# Mutations at an antibody interface with a glycosyltransferase 2-like protein

The surface covered by the binder comprised two helical stretches and their adjoining loops, rich in charged side chains. It belonged to a glycosyltransferase 2-like domain-containing protein from Hoylesella oralis, and the binder was an antibody Fv.

Target sequence: MENELGTKVSVIIPVYNSEDTIGQCIESVATQTFGDIEIIVVDDGSNDRSSAVCDKMSEGDKRIIVVHQPNLGRSKARENGVKMARGEWITFVDSDDTLPPIYVRISKLIARIGR

Starting design: VH: DVQLQESGPSLVKPSQTLSLTCSVTGDSVTNNGWSWIRKFPGNRLEYMGFVSHNGRTYYNPSLKSRISITRDTSKNQYYLDLNSVTTEDTATYYCANYYITYWGQGTLVTVSA VL: DIVLTQSPATLSVTPGNSVSLSCRASQSVYDYLHWYQQKSHESPRLLIKYATKRESGIPSRFSGSGSGTDFTLSINSVETEDFGMYFCQQRFSKVATFGGGTKLEIK

In silico complex, binder last:
Amino acid sequence: MENELGTKVSVIIPVYNSEDTIGQCIESVATQTFGDIEIIVVDDGSNDRSSAVCDKMSEGDKRIIVVHQPNLGRSKARENGVKMARGEWITFVDSDDTLPPIYVRISKLIARIGR
Amino acid sequence: DVQLQESGPSLVKPSQTLSLTCSVTGDSVTNNGWSWIRKFPGNRLEYMGFVSHNGRTYYNPSLKSRISITRDTSKNQYYLDLNSVTTEDTATYYCANYYITYWGQGTLVTVSA
Amino acid sequence: DIVLTQSPATLSVTPGNSVSLSCRASQSVYDYLHWYQQKSHESPRLLIKYATKRESGIPSRFSGSGSGTDFTLSINSVETEDFGMYFCQQRFSKVATFGGGTKLEIK
Repeated sequence: MENELGTKVSVIIPVYNSEDTIGQCIESVATQTFGDIEIIVVDDGSNDRSSAVCDKMSEGDKRIIVVHQPNLGRSKARENGVKMARGEWITFVDSDDTLPPIYVRISKLIARIGR
Repeated sequence: DVQLQESGPSLVKPSQTLSLTCSVTGDSVTNNGWSWIRKFPGNRLEYMGFVSHNGRTYYNPSLKSRISITRDTSKNQYYLDLNSVTTEDTATYYCANYYITYWGQGTLVTVSA
Repeated sequence: DIVLTQSPATLSVTPGNSVSLSCRASQSVYDYLHWYQQKSHESPRLLIKYATKRESGIPSRFSGSGSGTDFTLSINSVETEDFGMYFCQQRFSKVATFGGGTKLEIK
């Protein structure tokens, strides 16, 4: 069975002025039951405390990588996140959303079956 | 799974340095950030400080001149040094991860002449 | 520093009744407010993260509410195993802070 064979998933989180939700969002990804992930947080020129929250969380978990860019919009933030991704699989998470604990594990399994 | 265990002296004299070790198993000390937290006899908790996965430190301002948090990646341990202790530093000392979801058992340190 | 004020300091309750514990922050911490339980001779245990999200394995009788500066931990139908200390904690600032705690005791 090929599940859990060290395949790395890149989770890309574009962020703009989400100081009240971004911490919970990032933590929901960081605590997934499938742990072989990198978390690429693209701060799209936030001018609230989003940048500081993201930077603090990256200090706690080396899988969290924060990139700061000028405000270029969500599509560009996602594109820049993809360029940095090293995972075999890529998924996007909105900064105001959270993931259930087994989301990455289930999504990876479904992708392998469908492909 | 992640386990944290404090070790060090249970008795320290005033003006000495309190030094504690946290041994981490189930994860590498370089994968996460790690904290020291203490509980005073009156059941008050104080967050003392944090060392990041890349070695950067953040300290409670009330302790900034006295506290040092370091780590040894080869032993998978991190450390607390608290200088110039007084009887007010008597507390149970805990190590914890960044999310403060894993706690050590705690070790009581008494500061007494 | 962000000061968290918990009330009451002590709360006596008969098992089976429900209680609410208060935590007030000196400035907004948004939803970066967490609740911990500490029973005698045990290390603290995370109950509620981000104001409202119950940690895995925590009984459904525990719930959290609030945002900004005013937060509540509710325990519906208190059980004898629930007695002990309860602390709120904020992680919005670089250095976390804890509230002074509420002791939940029988009677």

Binder residues are labelled heavy or light and numbered sequentially along each chain, without an antibody numbering scheme; all other residues belong to the target. Structures and effects alike were computed, not measured, by comparing the scores of predicted interfaces. Each step was made on the running best and judged against it.

1. The first mutation, heavy Tyr98Asn, replaced a CDR-H3 ring that lay against Met57 and Gly60 of the target. Predicted affinity fell sharply, and the starting design was retained. The variant could not be placed on the target with confidence. A small polar amide was probably a poor cover for a methionine and the exposed backbone of a glycine.

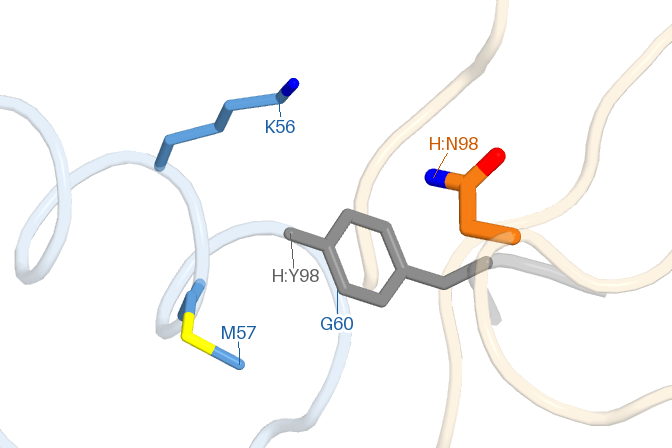
Heavy Tyr98Asn is shown near Lys56, Met57 and Gly60, overlaid on the earlier pose, with the old side chain gray, the new one orange and target residues blue. Throughout, dashed lines are the polar contacts of just the one model drawn; the text follows the consensus of the predictions, so the two can differ.

2. Heavy Tyr98Ile/Tyr99Arg was combined with light Tyr30His. The two heavy tyrosines had rested on Met57 and Gly60, and on Glu27, respectively, while the light tyrosine hydrogen-bonded to Glu19 and touched Asp20. The predicted effect was strongly negative, and the set was discarded. No reliable pose emerged. Losing so much tyrosine surface may have been responsible, but the mutations could not be separated.

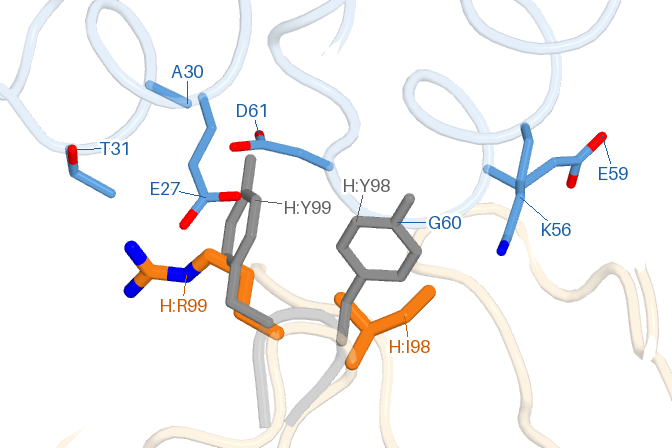
Heavy Tyr98Ile/Tyr99Arg is overlaid on the earlier pose near Glu27, Thr31, Gly60 and Asp61.

3. This step introduced heavy His53Glu/Arg56Lys and light Arg91Asn. Heavy His53 had lain along Glu59, Asp61 and Lys62, hydrogen-bonding to the backbone of Ser58 and Glu59. The heavy and light arginines had formed salt bridges with Glu59 and Glu27, respectively. The variant was far inferior by the score and was dropped. Its placement was uncertain, though adding an acid and removing a base plausibly clashed with such an acidic surface.

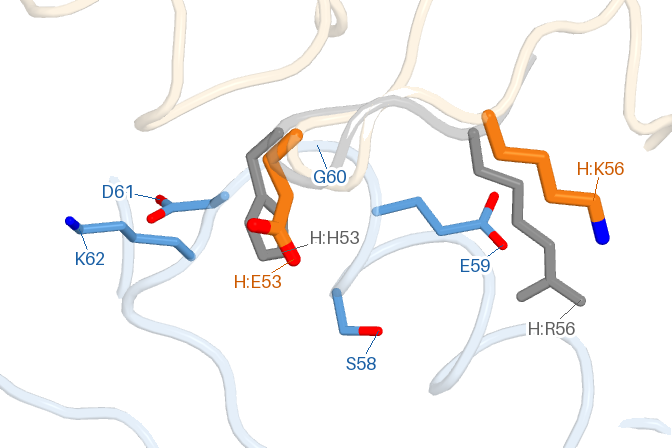
Heavy His53Glu/Arg56Lys is shown beside the target segment from Ser58 to Lys62.

4. Heavy Asn54Arg altered a CDR-H2 residue that only grazed Glu59. It was predicted to strengthen binding and became the running best. The arginine lay against Glu59 and formed a salt bridge with it, although light Tyr32 lost its packing on Glu19. The longer, positive side chain apparently reached a carboxylate that asparagine could hardly use.

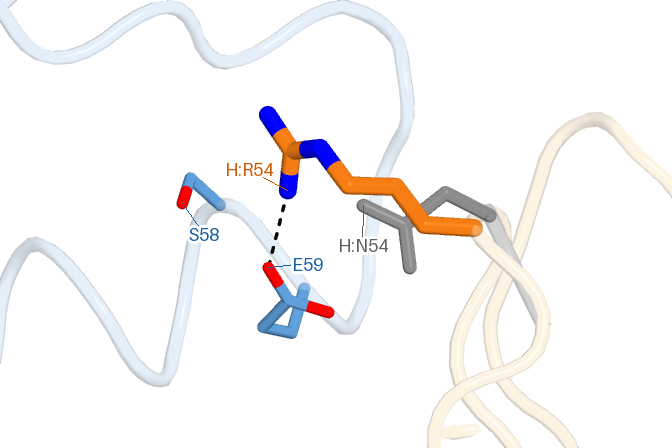
Heavy Asn54Arg is shown with Ser58 and Glu59.

5. Light Lys94Asp reversed the charge of a CDR-L3 residue in faint contact with Lys56. Predicted affinity rose markedly, and the mutation was carried forward. The aspartate formed a salt bridge with Arg49 and a backbone hydrogen bond to Lys56, while light Ser93 lost its equivalent bond. Since both target residues were basic, the change probably turned repulsion into attraction.

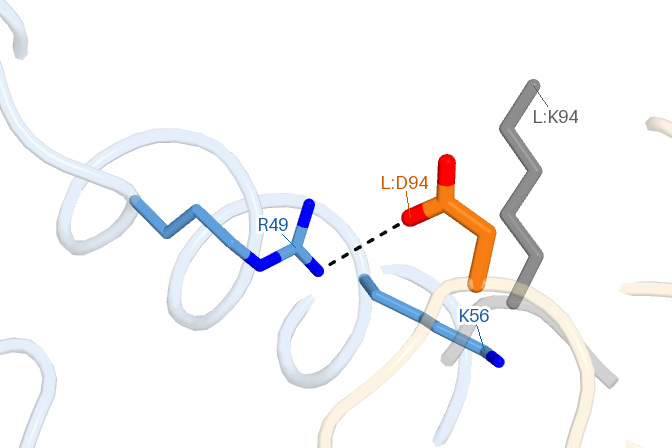
Light Lys94Asp is shown with Arg49 and Lys56.

6. Heavy Asn32Phe/Arg56Gln was tested with light Tyr50Arg. In the running best, the heavy residues only brushed the stretch from Glu59 to Asp61. Light Tyr50, however, covered Gly23, Gln24 and Glu27, hydrogen-bonding to the Gly23 backbone and to Glu27. The variant was predicted to bind far more weakly and was set aside. It had no dependable pose. The tyrosine, which had most contact to lose, was the likeliest cause, though it was not isolated.

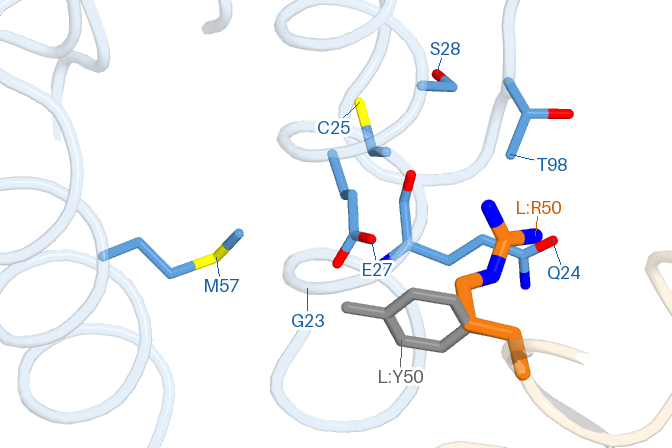
Light Tyr50Arg is overlaid on the earlier pose near Gly23, Gln24, Glu27 and Met57.

7. Heavy Asn31Asp/Tyr98Phe/Tyr99Arg changed an asparagine hydrogen-bonded to Lys62, the ring on Met57 and Gly60, and a tyrosine then touching Glu27 and Asp61. The predicted effect was positive, and all three mutations were kept. Heavy Asp31 formed a salt bridge with Lys62, and heavy Phe98 extended the ring's contacts to Lys56. Heavy Arg99 and the framework residue light Lys49 both paired with Glu27, which lost its hydrogen bond to light Tyr50. Better charge matching probably helped, although no mutation could be credited alone. Heavy Arg99 had also appeared in step 2, suggesting that its partners there were the problem.

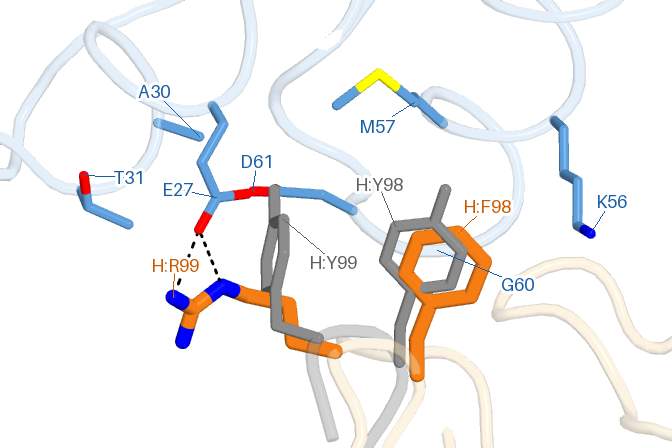
Heavy Tyr98Phe/Tyr99Arg is shown near Glu27, Lys56, Met57, Gly60 and Asp61.

8. Heavy Asn32His was joined by light Ser93Gly/Ala96Trp. The asparagine had skimmed Gly60, the serine had skimmed Arg49 and Lys56, and the alanine had made no consistent contact. Predicted affinity fell steeply, so the design from step 7 stood. The tryptophan settled against Lys56 and heavy Asp31 gained a backbone hydrogen bond with Lys62, while the histidine and glycine remained peripheral. These contacts did not explain the loss.

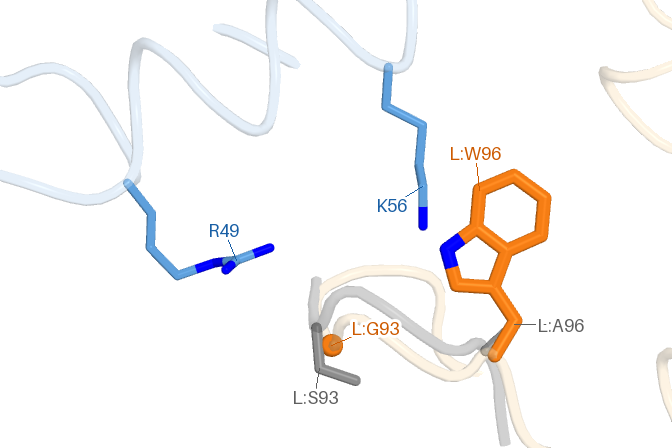
Light Ser93Gly/Ala96Trp is shown with Arg49 and Lys56.

9. Heavy Asn32Thr and light Tyr50Ser/Asp94Glu replaced the asparagine near Gly60, the ring over Gly23, Gln24 and Glu27, and the acid paired with Arg49. The combination was predicted to weaken binding and was not adopted. The threonine stayed marginal, the serine merely grazed Gln24, and light Lys49 lost its bridge to Glu27. The glutamate kept the backbone bond to Lys56 but lost the Arg49 bridge, suggesting that length mattered there as well as charge. Either light mutation could have contributed.

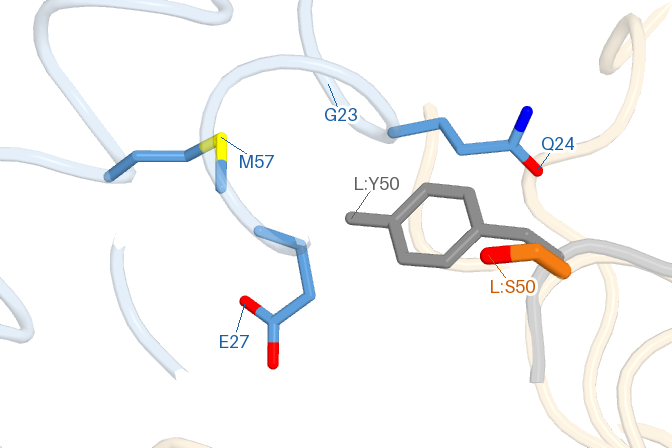
Light Tyr50Ser is shown with Gly23, Gln24, Glu27 and Met57.

10. Light Ser93Gly was next made alone, removing a side chain that scarcely reached Arg49 and Lys56. Predicted affinity was essentially unchanged, and the serine was retained. Glycine made similarly faint contacts, so this side chain seemed to contribute little, and its removal alone did not account for step 8.

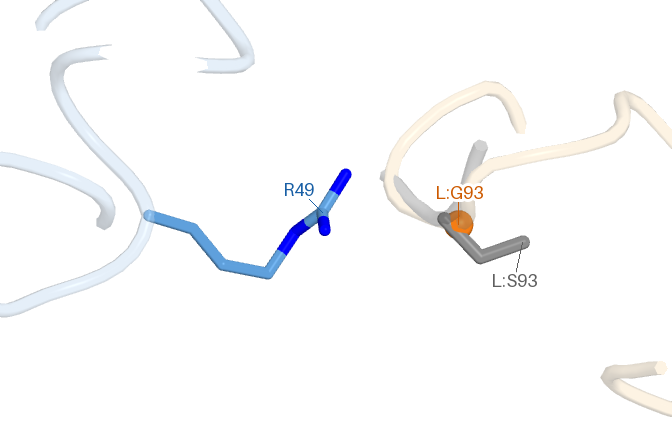
Light Ser93Gly is shown with Arg49.

11. Heavy Asn32His was combined with light Asp31Ser/Ala96Trp. The aspartate had hydrogen-bonded to Gln24, whereas the other two residues had made little or no contact. This variant was superior by the score and became the running best. The histidine now rested on Asp61, the tryptophan and heavy Phe50 on Lys56, and heavy Arg99 on Thr31; the new serine hardly reached Gln24. Added packing, or less negative charge near the acidic helix, may have helped. Because step 8 shared the histidine and tryptophan, any benefit from them appeared to depend on context.

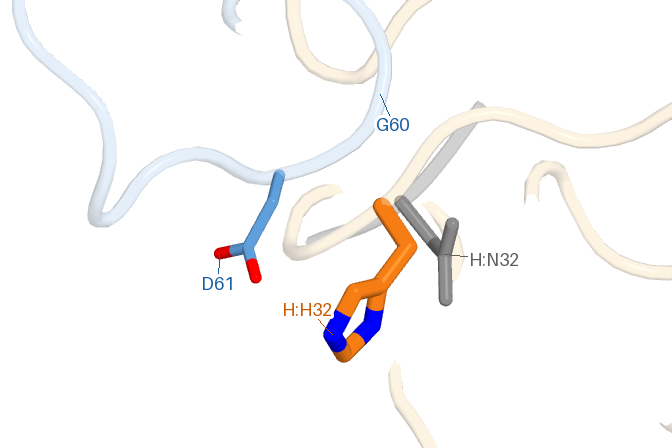
Heavy Asn32His is shown with Gly60 and Asp61.

12. Light Tyr32Leu/Tyr50His/Asp94Ser altered a residue in each light-chain CDR. Light Tyr32 had covered Glu19, Asp20, Gly23 and Val53, hydrogen-bonding to the backbone of Glu19 and Gly23. Light Tyr50 had lain on the same helix, and light Asp94 had paired with Arg49. The predicted effect was severely negative, and nothing was carried forward. No trustworthy pose was obtained, presumably because several anchors were removed at once.

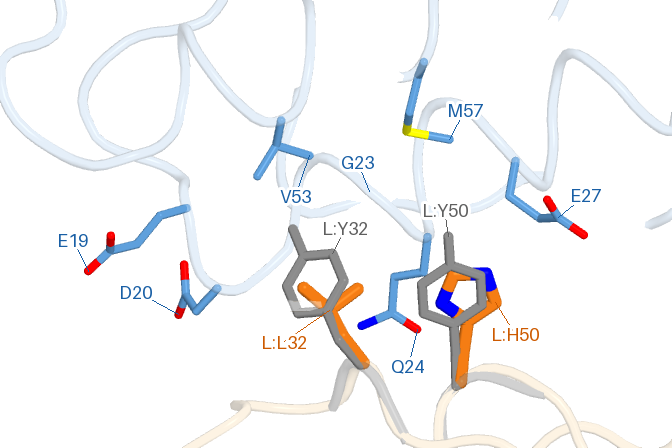
Light Tyr32Leu/Tyr50His is overlaid on the earlier pose near Glu19, Asp20, Gly23, Gln24, Glu27 and Val53.

13. Light Tyr32Gly removed only the ring spanning Glu19, Asp20, Gly23 and Val53. The variant was predicted to bind more weakly and was rejected. Glycine made no lasting contact, and new packing of heavy Arg99 on Glu27 did not compensate. The tyrosine's value probably lay in combining a broad face with a hydroxyl able to bond to the target backbone.

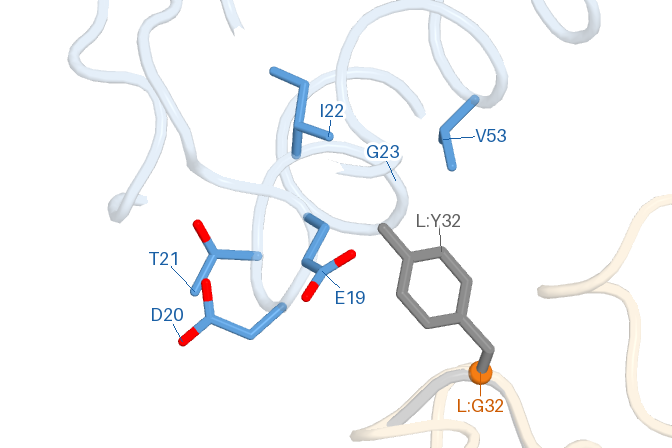
Light Tyr32Gly is shown with Glu19, Asp20, Gly23 and Val53.

14. Heavy Arg56Lys was made with light Val29Ile/Ser93Gly. The arginine had formed a salt bridge with Glu59, the valine had lain outside the interface, and the serine at its edge. The predicted effect was neutral, leaving the running best in place. The lysine made only slight contact with Glu59, and neither new light residue engaged the target appreciably. The lost bridge was perhaps dispensable because heavy Arg54 also paired with Glu59.

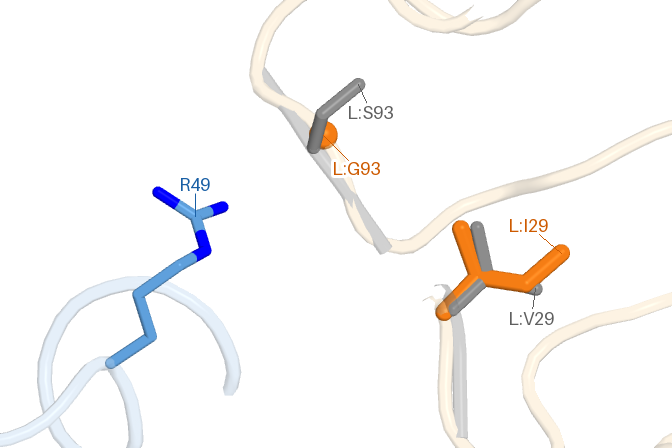
Light Val29Ile/Ser93Gly is shown with Arg49.

15. Heavy Asp31Asn and light Asp94Lys/Trp96Ala restored starting residues in place of those paired with Lys62, paired with Arg49 and lying on Lys56, respectively. The reversions were predicted to weaken binding greatly and were discarded. The asparagine still hydrogen-bonded to Lys62, but both salt bridges and the tryptophan contact vanished, as did packing by heavy His32 and heavy Phe50. Given step 5, returning a lysine to the basic patch was probably a major cause.

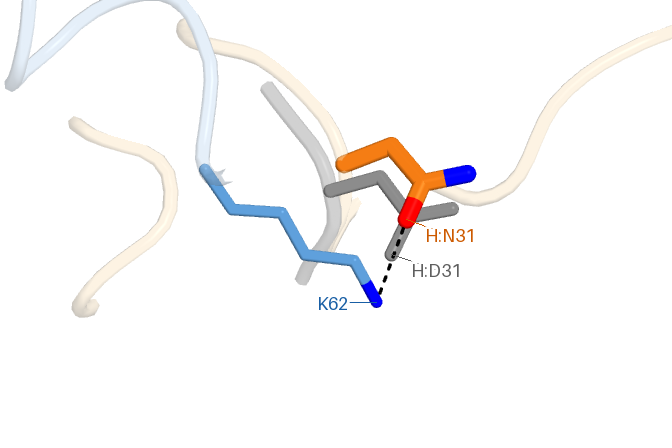
Heavy Asp31Asn is shown with Lys62.

16. Heavy Asp31Asn/His53Phe was combined with light Phe92Val. The aspartate had paired with Lys62, the histidine had hydrogen-bonded to the Ser58 backbone, and the phenylalanine had rested on Glu19 and Arg49. Predicted affinity dropped substantially, and the running best was unchanged. Heavy Phe53 kept the histidine's packing but lost the Ser58 bond, and light Val92 retained only a backbone bond to Arg49. The Lys62 bridge disappeared, and light Asp94 lost its bonds to Arg49 and Lys56. The cost was probably shared among these losses.

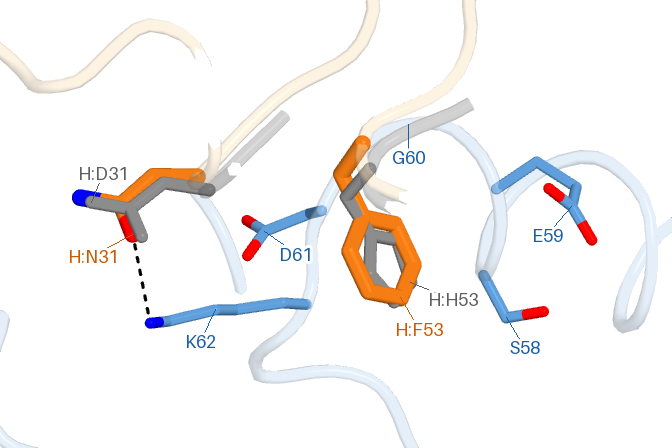
Heavy Asp31Asn/His53Phe is shown beside the target segment from Ser58 to Lys62.

The best design overall was that of step 11, carrying heavy Asn31Asp/Asn32His/Asn54Arg/Tyr98Phe/Tyr99Arg and light Asp31Ser/Lys94Asp/Ala96Trp. Its interface was modelled with confidence, and it was predicted to bind far more tightly than the starting design.

Final design: VH: DVQLQESGPSLVKPSQTLSLTCSVTGDSVTDHGWSWIRKFPGNRLEYMGFVSHRGRTYYNPSLKSRISITRDTSKNQYYLDLNSVTTEDTATYYCANFRITYWGQGTLVTVSA VL: DIVLTQSPATLSVTPGNSVSLSCRASQSVYSYLHWYQQKSHESPRLLIKYATKRESGIPSRFSGSGSGTDFTLSINSVETEDFGMYFCQQRFSDVWTFGGGTKLEIK

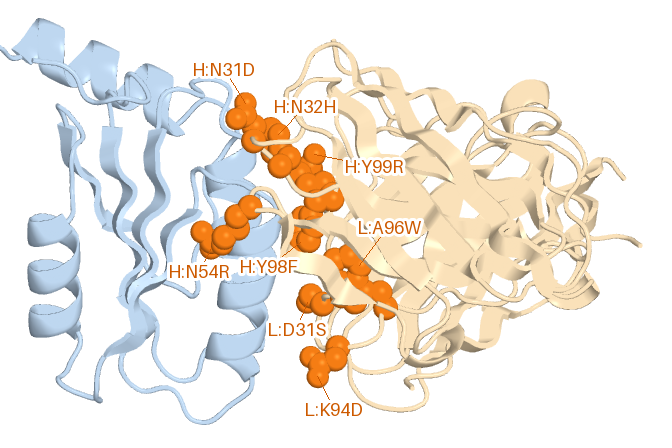
The whole final complex is shown with the target pale blue, the binder pale orange and side chains differing from the start as orange spheres.

The predictions favored a binder that matched the target's charges patch by patch. The clearest cases, each isolated by a single mutation, were aspartate at light 94, facing Arg49 and Lys56, and arginine at heavy 54, facing Glu59. Aspartate at heavy 31, opposite Lys62, and arginine at heavy 99, opposite Glu27, fitted the same pattern but were tested only in combination.

Between these charges, the predictions favored aromatic side chains: tyrosine at light 32 and light 50 over the helix around Gly23, and tyrosine or phenylalanine at heavy 98 over Met57 and Gly60. With weaker evidence, they supported histidine at heavy 53 and phenylalanine at light 92, while histidine at heavy 32 and tryptophan at light 96 depended on context. Light 29, light 93 and heavy 56 tolerated the modest changes of step 14. What the predictions argued against was shrinking the anchoring rings, placing a positive charge at light 94, or disturbing the bridge from that position to Arg49.